The target is a putative acetyltransferase from Bacillota.

Target sequence: MSIYIESVDSFNINEVKNLKIAKKQFHFIETITDCLNEAMKSSQWHPIAIYKGNIVVGFAIYGCFGENKETWIDRILIDEQHQRKGYGREAMKLLINLVLNKYDINTIYLSIVRNNDIARALYEELGFRYTSIDDLNGELIFKYNKH

Starting binder sequence: MKYEITKRRAIIPPRFSRRSIRFSLGGRSFIFRYNEERKVFSLYHDGYVYEAEGDESEAAEVLAELLDAVLEEIER

Predicted structure:
């Protein structure tokens, strides 16, 4: 049964808000509610639900900003009960393809906290590379370049 | 100068923590933030962040010194 992604809407928003984040990861990620509130303030942010079958197993958000089409994939979260099943990897592959095509761009950004070695390894395997530049909070900025 | 200030390049992701204050001064945009976990104040301007350690209660004093550091750099 494959993973797929859909926009967050009135039909799935409560299921998305009920996703359970592992307690040890809570420091790394703003709440899903914060992300949804940010999306209400800016039409450039697109919250998505990650599905396995008919169950929402995760959440992510992406956006494209400015004349340079600076594109970000952010806040990829997999529910605590569904982790370590490759769902994050599959969702990221879908998101990369989605944003590359939707915005007709070659470069995607994301950030990770410095001690998130699992996420770093995943993103590097998917082709993201550290830019040597950090964000305001000291998070590592990574980028993906399409050939 | 009461605080040790460091400067580094930074990129601002298009999202903000609720503890960030965005303001303008002299036609320039700034973002001021306190990281409670790191005990660090950050003042962002034009691709750079200026940081100083401190207690949250020192916010006004630290902001003044960070602003002075940014404005001195601009005048060079």
């Amino acid at each position: 049964m494959s993973i797929y992604i859909e926009s967050v809407d009135s039909f799935n928003i409560n299921e998305v808000k009920n996703l359970k984040i592992a307690k040890k990861q809570f420091h790394f990620i703003e709440t899903i509610t914060d992300c949804l509130n940010e999306a209400m303030k800016s039409s450039q942010w697109h919250p998505i639900a990650i599905y396995k079958g008919n169950i929402v197993v995760g959440f992510a958000i992406y956006g494209c900003f400015g004349e340079n089409k600076e594109t970000w994939i952010d806040r990829i979260l997999i529910d605590e009960q569904h982790q370590r099943k490759g769902y994050g990897r599959e969702a990221m592959k879908l998101l990369i393809n989605l944003v590359l095509n939707k915005y007709d761009i070659n470069t995607i950004y994301l950030s990770i906290v410095r001690n998130n070695d699992i996420a770093r390894a995943l993103y590097e395997e998917l082709g993201f590379r550290y830019t040597s530049i950090d964000d305001l909070n000291g998070e590592l900025i990574f980028k993906y370049n399409k050939h | 100068m009461k605080y040790e200030i460091t400067k580094r390049r930074a990129i601002i992701p298009p999202r903000f923590s609720r503890r960030s204050i965005r303001f303008s001064l002299g036609g320039r945009s700034f973002i001021f933030r306190y990281n409670e976990e790191r005990k660090v104040f950050s003042l962002y301007h034009d691709g750079y962040v200026y940081e100083a350690e401190g207690d949250e209660s020192e916010a006004a004093e630290v902001l003044a010194e960070l602003l002075d550091a940014v404005l001195e750099e601009i005048e060079r």

All structures and outcomes here were computed, so every statement about binding is a prediction rather than a measurement.

The first step swapped R to P at position 9 and F to R at position 16 of the binder. The prediction flagged a possible affinity gain, and the variant became the baseline. Position 9, in the first strand, only grazed target I133 and D134 before and after. In the first helix, F16 had brushed target E30, whereas R16 made a backbone hydrogen bond with target E38. That bond may have helped, though neither swap was tested alone.

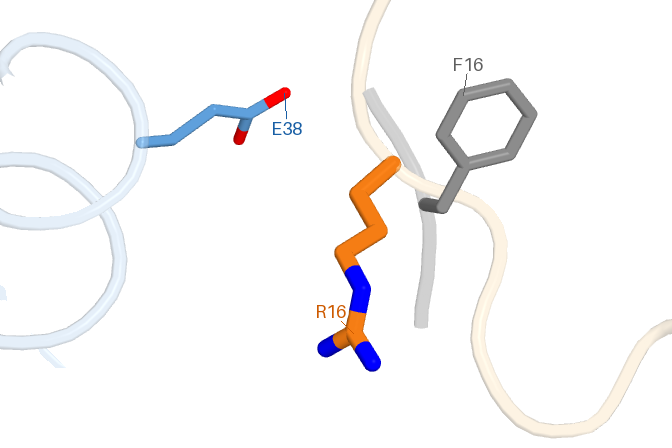
F to R at position 16 beside target E38, with the old side chain gray, the new one orange and target residues blue. In every panel, a dashed line is a polar contact in that particular model; some don't hold up in repeat predictions, and the text doesn't count them.

Step 2 swapped P to M at position 14 and R to I at position 16. According to the prediction, this variant bound far worse than the baseline, and it was dropped. It had no reliable pose, so its contacts could not be read. Binder P14 had rested against target W45, F65 and W72. Proline's compact, rigid ring may suit that aromatic surface better than a flexible methionine.

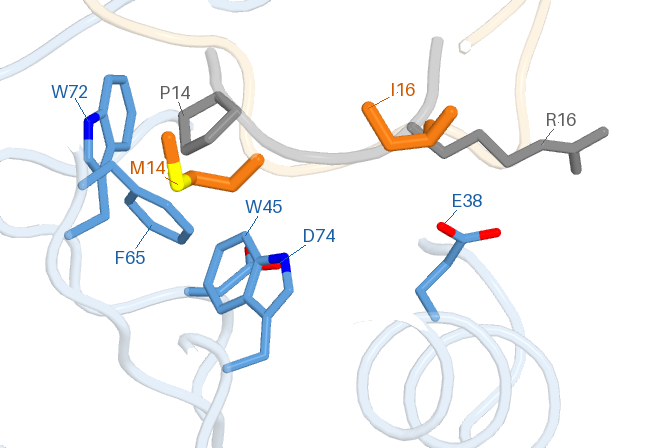
P to M at position 14 and R to I at position 16, with target E38, W45, F65 and W72.

Step 3 swapped R to E at position 15, R to Q at 18, R to P at 38 and S to D at 42. Afterwards the binder was expected to bind far more loosely, with no trustworthy placement, and the baseline stayed. Binder R15 and R18 had formed salt bridges with target D74 and D34, respectively. Binder R38 had hydrogen-bonded to the backbone of target N137, and binder S42 had touched target L136. Removing positive charge and adding acids plausibly suited this acidic surface poorly.

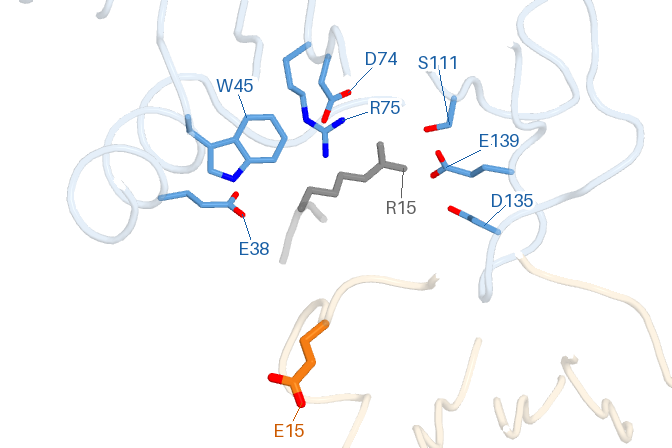
R to E at position 15, laid onto the earlier pose, near target W45, D74 and R75.

Step 4 swapped P to G at position 14, R to K at 33 and N to L at 35. These swaps were predicted to leave a much weaker binder, with no dependable pose, and were discarded. Glycine offers no ring to lay against the target's aromatics. Binder R33 and N35, in the third strand, had both hydrogen-bonded to target N137, which a leucine side chain cannot do. Either loss could have mattered.

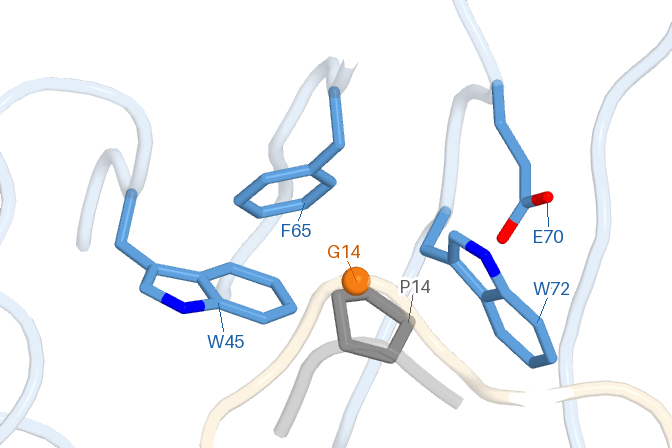
P to G at position 14, with target W45, F65 and W72.

Step 5 swapped R to F at position 8 and R to A at position 15. The computed change in binding was a large decrease, so the baseline held. The model could not place this variant reliably. Binder R8 had hydrogen-bonded to the backbone of target D135 and L136, and binder R15 had paired with target D74. Neither new side chain can donate a hydrogen bond or carry a charge.

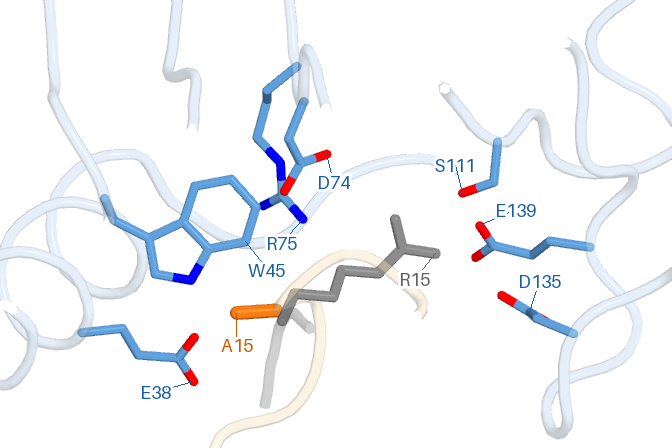
R to A at position 15, near target W45, D74 and R75.

Step 6 swapped P to S at position 13. The binder with this swap was a stronger predicted hit and became the baseline. In the loop before the first helix, P13 had packed against target W72 and D135, and S13 kept only W72. The contacts do not explain the gain, though serine may have let the loop settle more comfortably.

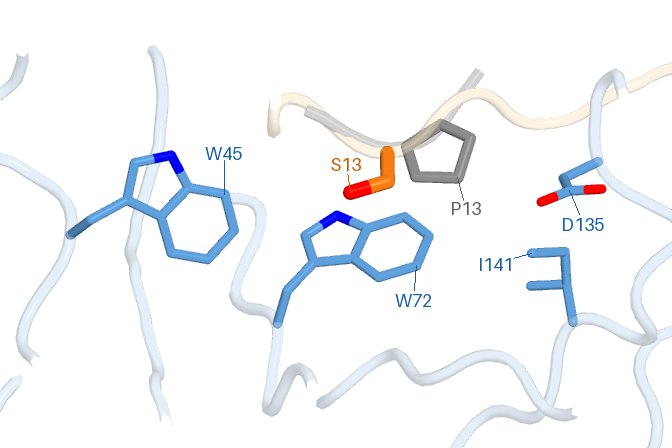
P to S at position 13, with target W72 and D135.

Step 7 swapped R to E at position 8 and R to W at position 33. The prediction flagged a possible large affinity loss, with no credible pose, and both were dropped. Glutamate cannot replace binder R8 as a hydrogen-bond donor to the target backbone, and might be repelled by target D135. Tryptophan may also have been too bulky where binder R33 had lain against target L136 and N137.

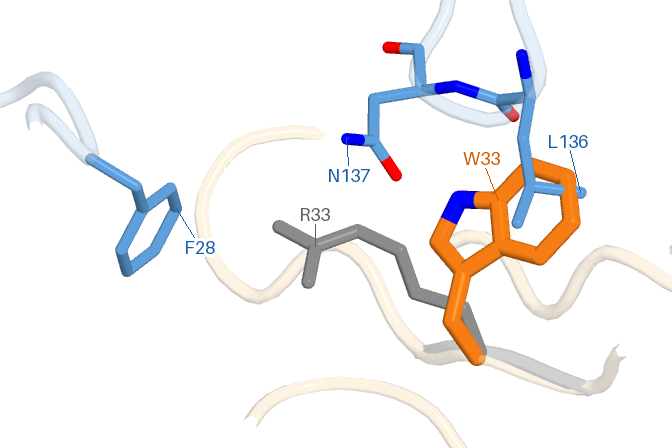
R to W at position 33, laid onto the earlier pose, beside target L136 and N137.

Step 8 swapped I to F at position 11 and R to Y at position 33. By the prediction, this variant bound worse than the baseline, which stayed. In the binder's loop, F11 kept isoleucine's backbone hydrogen bond with target D134 and its packing on W72 and I141, but traded I133 for E70 and Y109. Binder Y33 reproduced arginine's contacts, while binder S42 lost its bond to the backbone of target L136. The larger side chain at 11 may have shifted the fit.

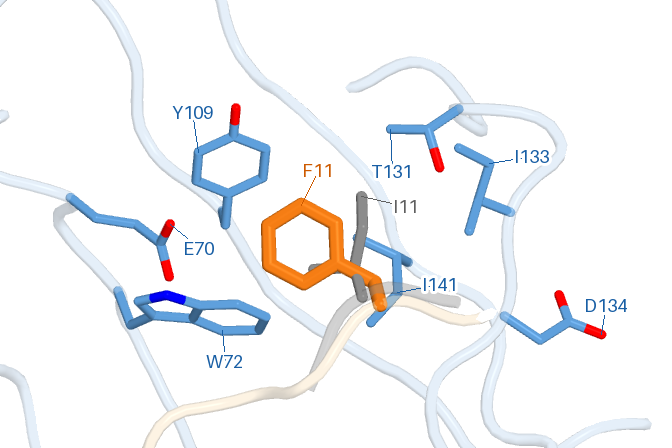
I to F at position 11, among target E70, W72, Y109, I133 and I141.

Step 9 swapped R to E at position 16. After this swap, binding was predicted to be looser, and arginine was retained. Binder E16 kept the backbone hydrogen bond with target E38 but brought two negative charges together, a likely cost in this pose. Binder S42's bond to target L136 also disappeared.

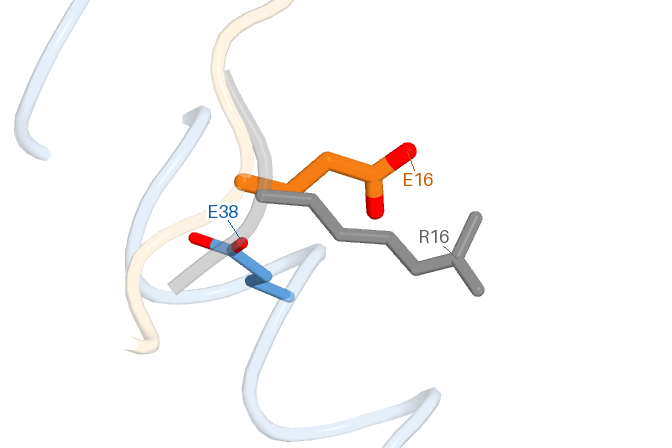
R to E at position 16, beside target E38.

Step 10 swapped A to K at position 10, S to A at 17 and R to S at 33. Together they were expected to leave a far weaker binder, with no convincing pose, and were discarded. Binder A10 had only skimmed target I133, D134 and D135, and binder S17 had no consistent contact. Serine at 33 was probably too short to reach target L136 and N137, though lysine might also have crowded the loop.

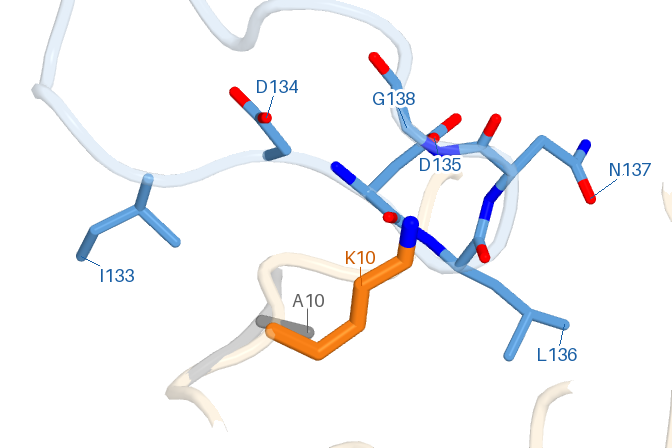
A to K at position 10, laid onto the earlier pose, near target I133, D134 and D135.

Step 11 swapped N to S at position 35. The computed change in binding was negligible, and asparagine stayed. In this baseline, binder N35 only grazed target N137, so the shorter serine, which made no lasting contact, had little to lose.

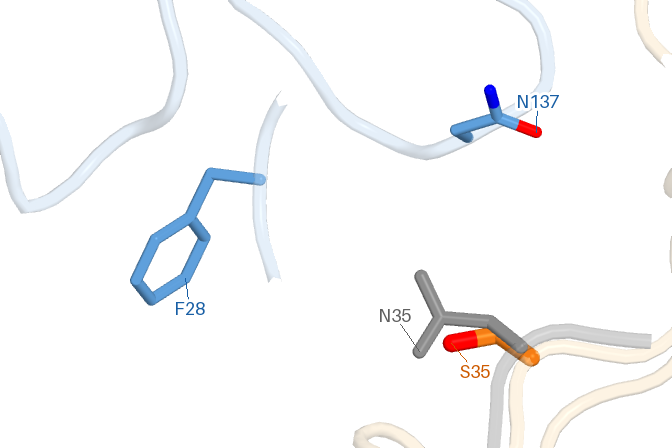
N to S at position 35, with target F28 and N137.

Step 12 swapped R to Y at position 28 and Y to E at position 48. This binder was a stronger predicted hit and became the baseline. Neither strand position touched the target consistently, before or after. Binder S17 gained a hydrogen bond to target E30, so the benefit may have been indirect.

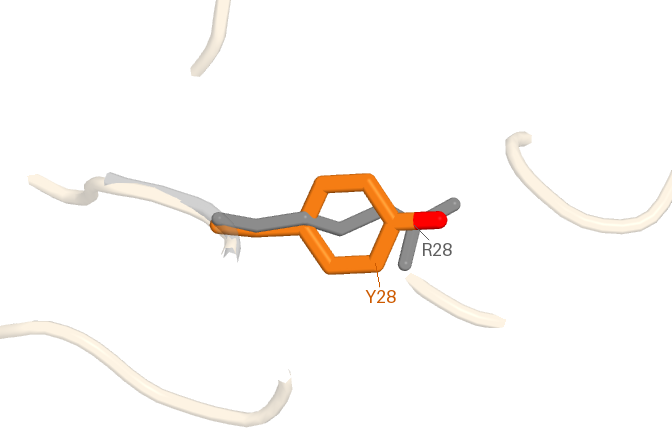
R to Y at position 28, with no target residue close enough to draw.

Step 13 swapped I to M at position 11 and N to S at position 35. The prediction flagged a possible affinity loss, and the baseline held. Binder M11 kept the backbone bond with target D134 and traded I133 for E70 and Y109. Binder N35 had by now been hydrogen-bonding to target N137, and serine gave that up, perhaps explaining why it was less harmless here. Binder R8 and S13 also lost hydrogen bonds to target L136 and D74, respectively, while binder R15 exchanged a salt bridge with target E30 for one with E139.

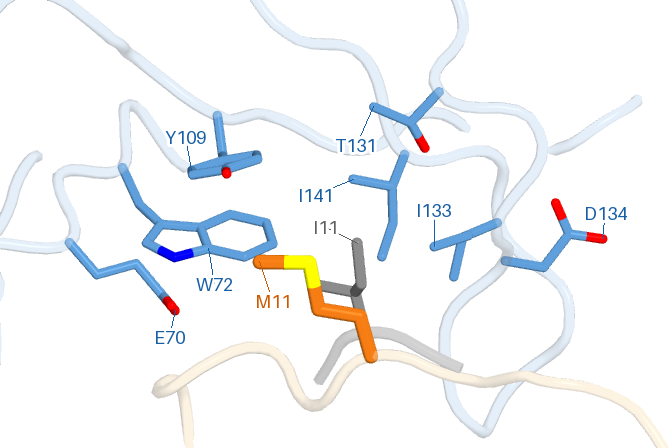
I to M at position 11, among target E70, W72, Y109, I133 and I141.

Step 14 swapped I to M at position 11, R to E at 16, R to E at 18 and R to Y at 33. According to the prediction, this variant bound better, and all four were carried forward. Binder M11 packed on target Y109 and I141, and binder Y33 preserved the contacts with target L136 and N137. Binder E16 left target E38, where it had sat in step 9, and hydrogen-bonded to target N137 and the backbone of L136 and N137. Binder E18 gave up the salt bridge with target D34 but packed on and hydrogen-bonded to W45.

These bonds may have outweighed repulsion from nearby target D135 and E38. Three of the swaps had appeared in variants predicted to be weaker, so their value seemed to depend on context.

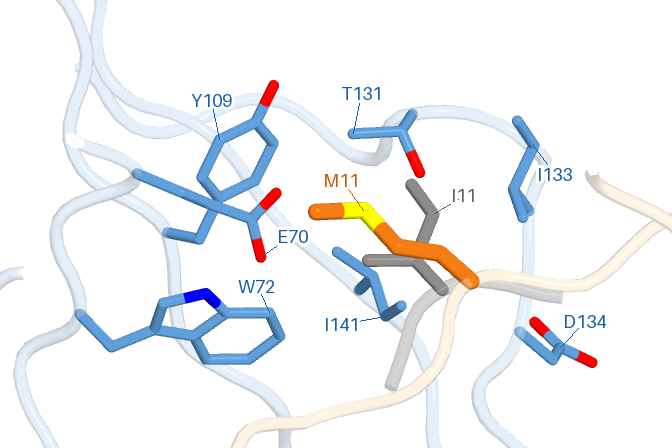
I to M at position 11, with target Y109, D134 and I141.

Step 15 swapped I to V at position 12, S to M at 17 and S to D at 29. Afterwards the binder was expected to bind tighter, and it became the baseline. Binder V12 packed on target L136 as isoleucine had, and positions 17 and 29 stayed out of regular contact. Binder E16 gained packing on target N137, hinting at a snugger fit that no single swap could be credited with.

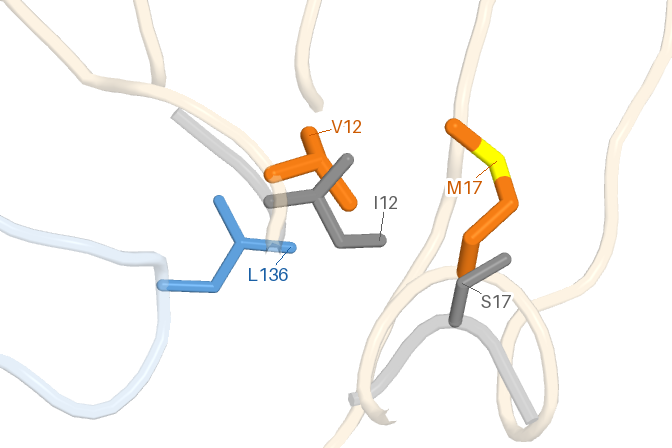
I to V at position 12 and S to M at position 17, with target L136.

Step 16 swapped F to V at position 41 and R to K at position 76. The swaps were predicted to leave an about equally good binder and were not kept. Neither the strand position nor the chain's end engaged the target, although binder M11 lost packing on target W72.

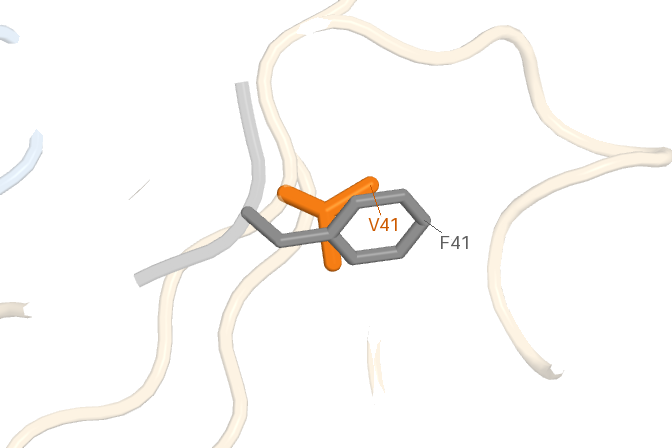
F to V at position 41, with no target residue close enough to draw.

Step 17 swapped G to R at position 26 and D to E at position 68. The computed binding was essentially unchanged, and the baseline stayed. These positions, in a loop and the second helix, made no sustained target contact, which fitted the result.

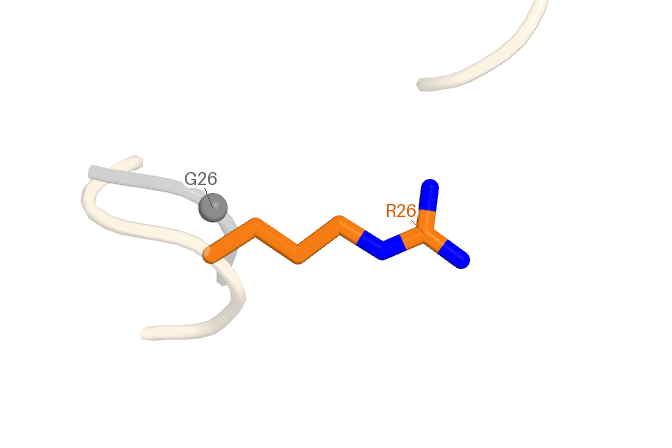
G to R at position 26, with no target residue close enough to draw.

The best design was the one from step 15, which had a confidently modelled interface and was predicted to bind far better than the start.

Final binder sequence: MKYEITKRPAMVSPREMERSIRFSLGGYDFIFYYNEERKVFSLYHDGEVYEAEGDESEAAEVLAELLDAVLEEIER

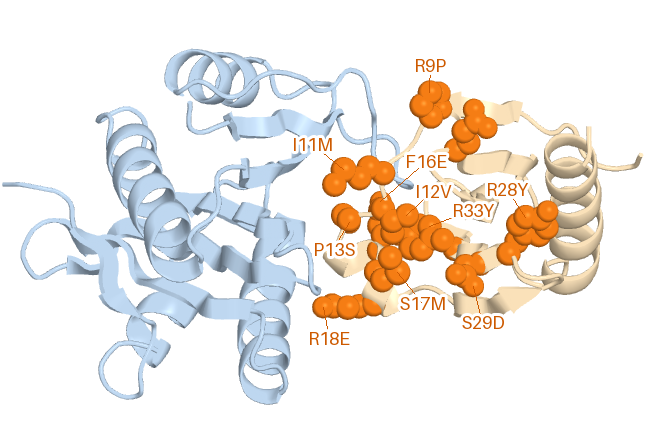
The final complex, with the target pale blue, the binder pale orange and side chains that differ from the start as orange spheres.

The predictions favored a binder that gripped two parts of this target. At the aromatic patch of target W45, F65 and W72, they favored proline at binder position 14 and serine at 13. Next to these, arginine at 15 formed salt bridges with target D74 and E38, and glutamate at 18 hydrogen-bonded to target W45.

At the target loop from D134 to N137, they favored arginine at binder position 8 as a hydrogen-bond donor, and isoleucine or methionine at 11, packing on target I141 while its backbone paired with D134. Binder V12, Y44 and V49 gave target L136 a hydrophobic cover. Target N137 took hydrogen bonds from glutamate at 16, asparagine at 35 and a long side chain, arginine or tyrosine, at 33.

The predictions argued against replacing binder R8, P14 or R15, or putting lysine, tryptophan or serine at 33, though each was tested only alongside other swaps. They also disfavored an acid beside a target acid unless it gained hydrogen bonds in return.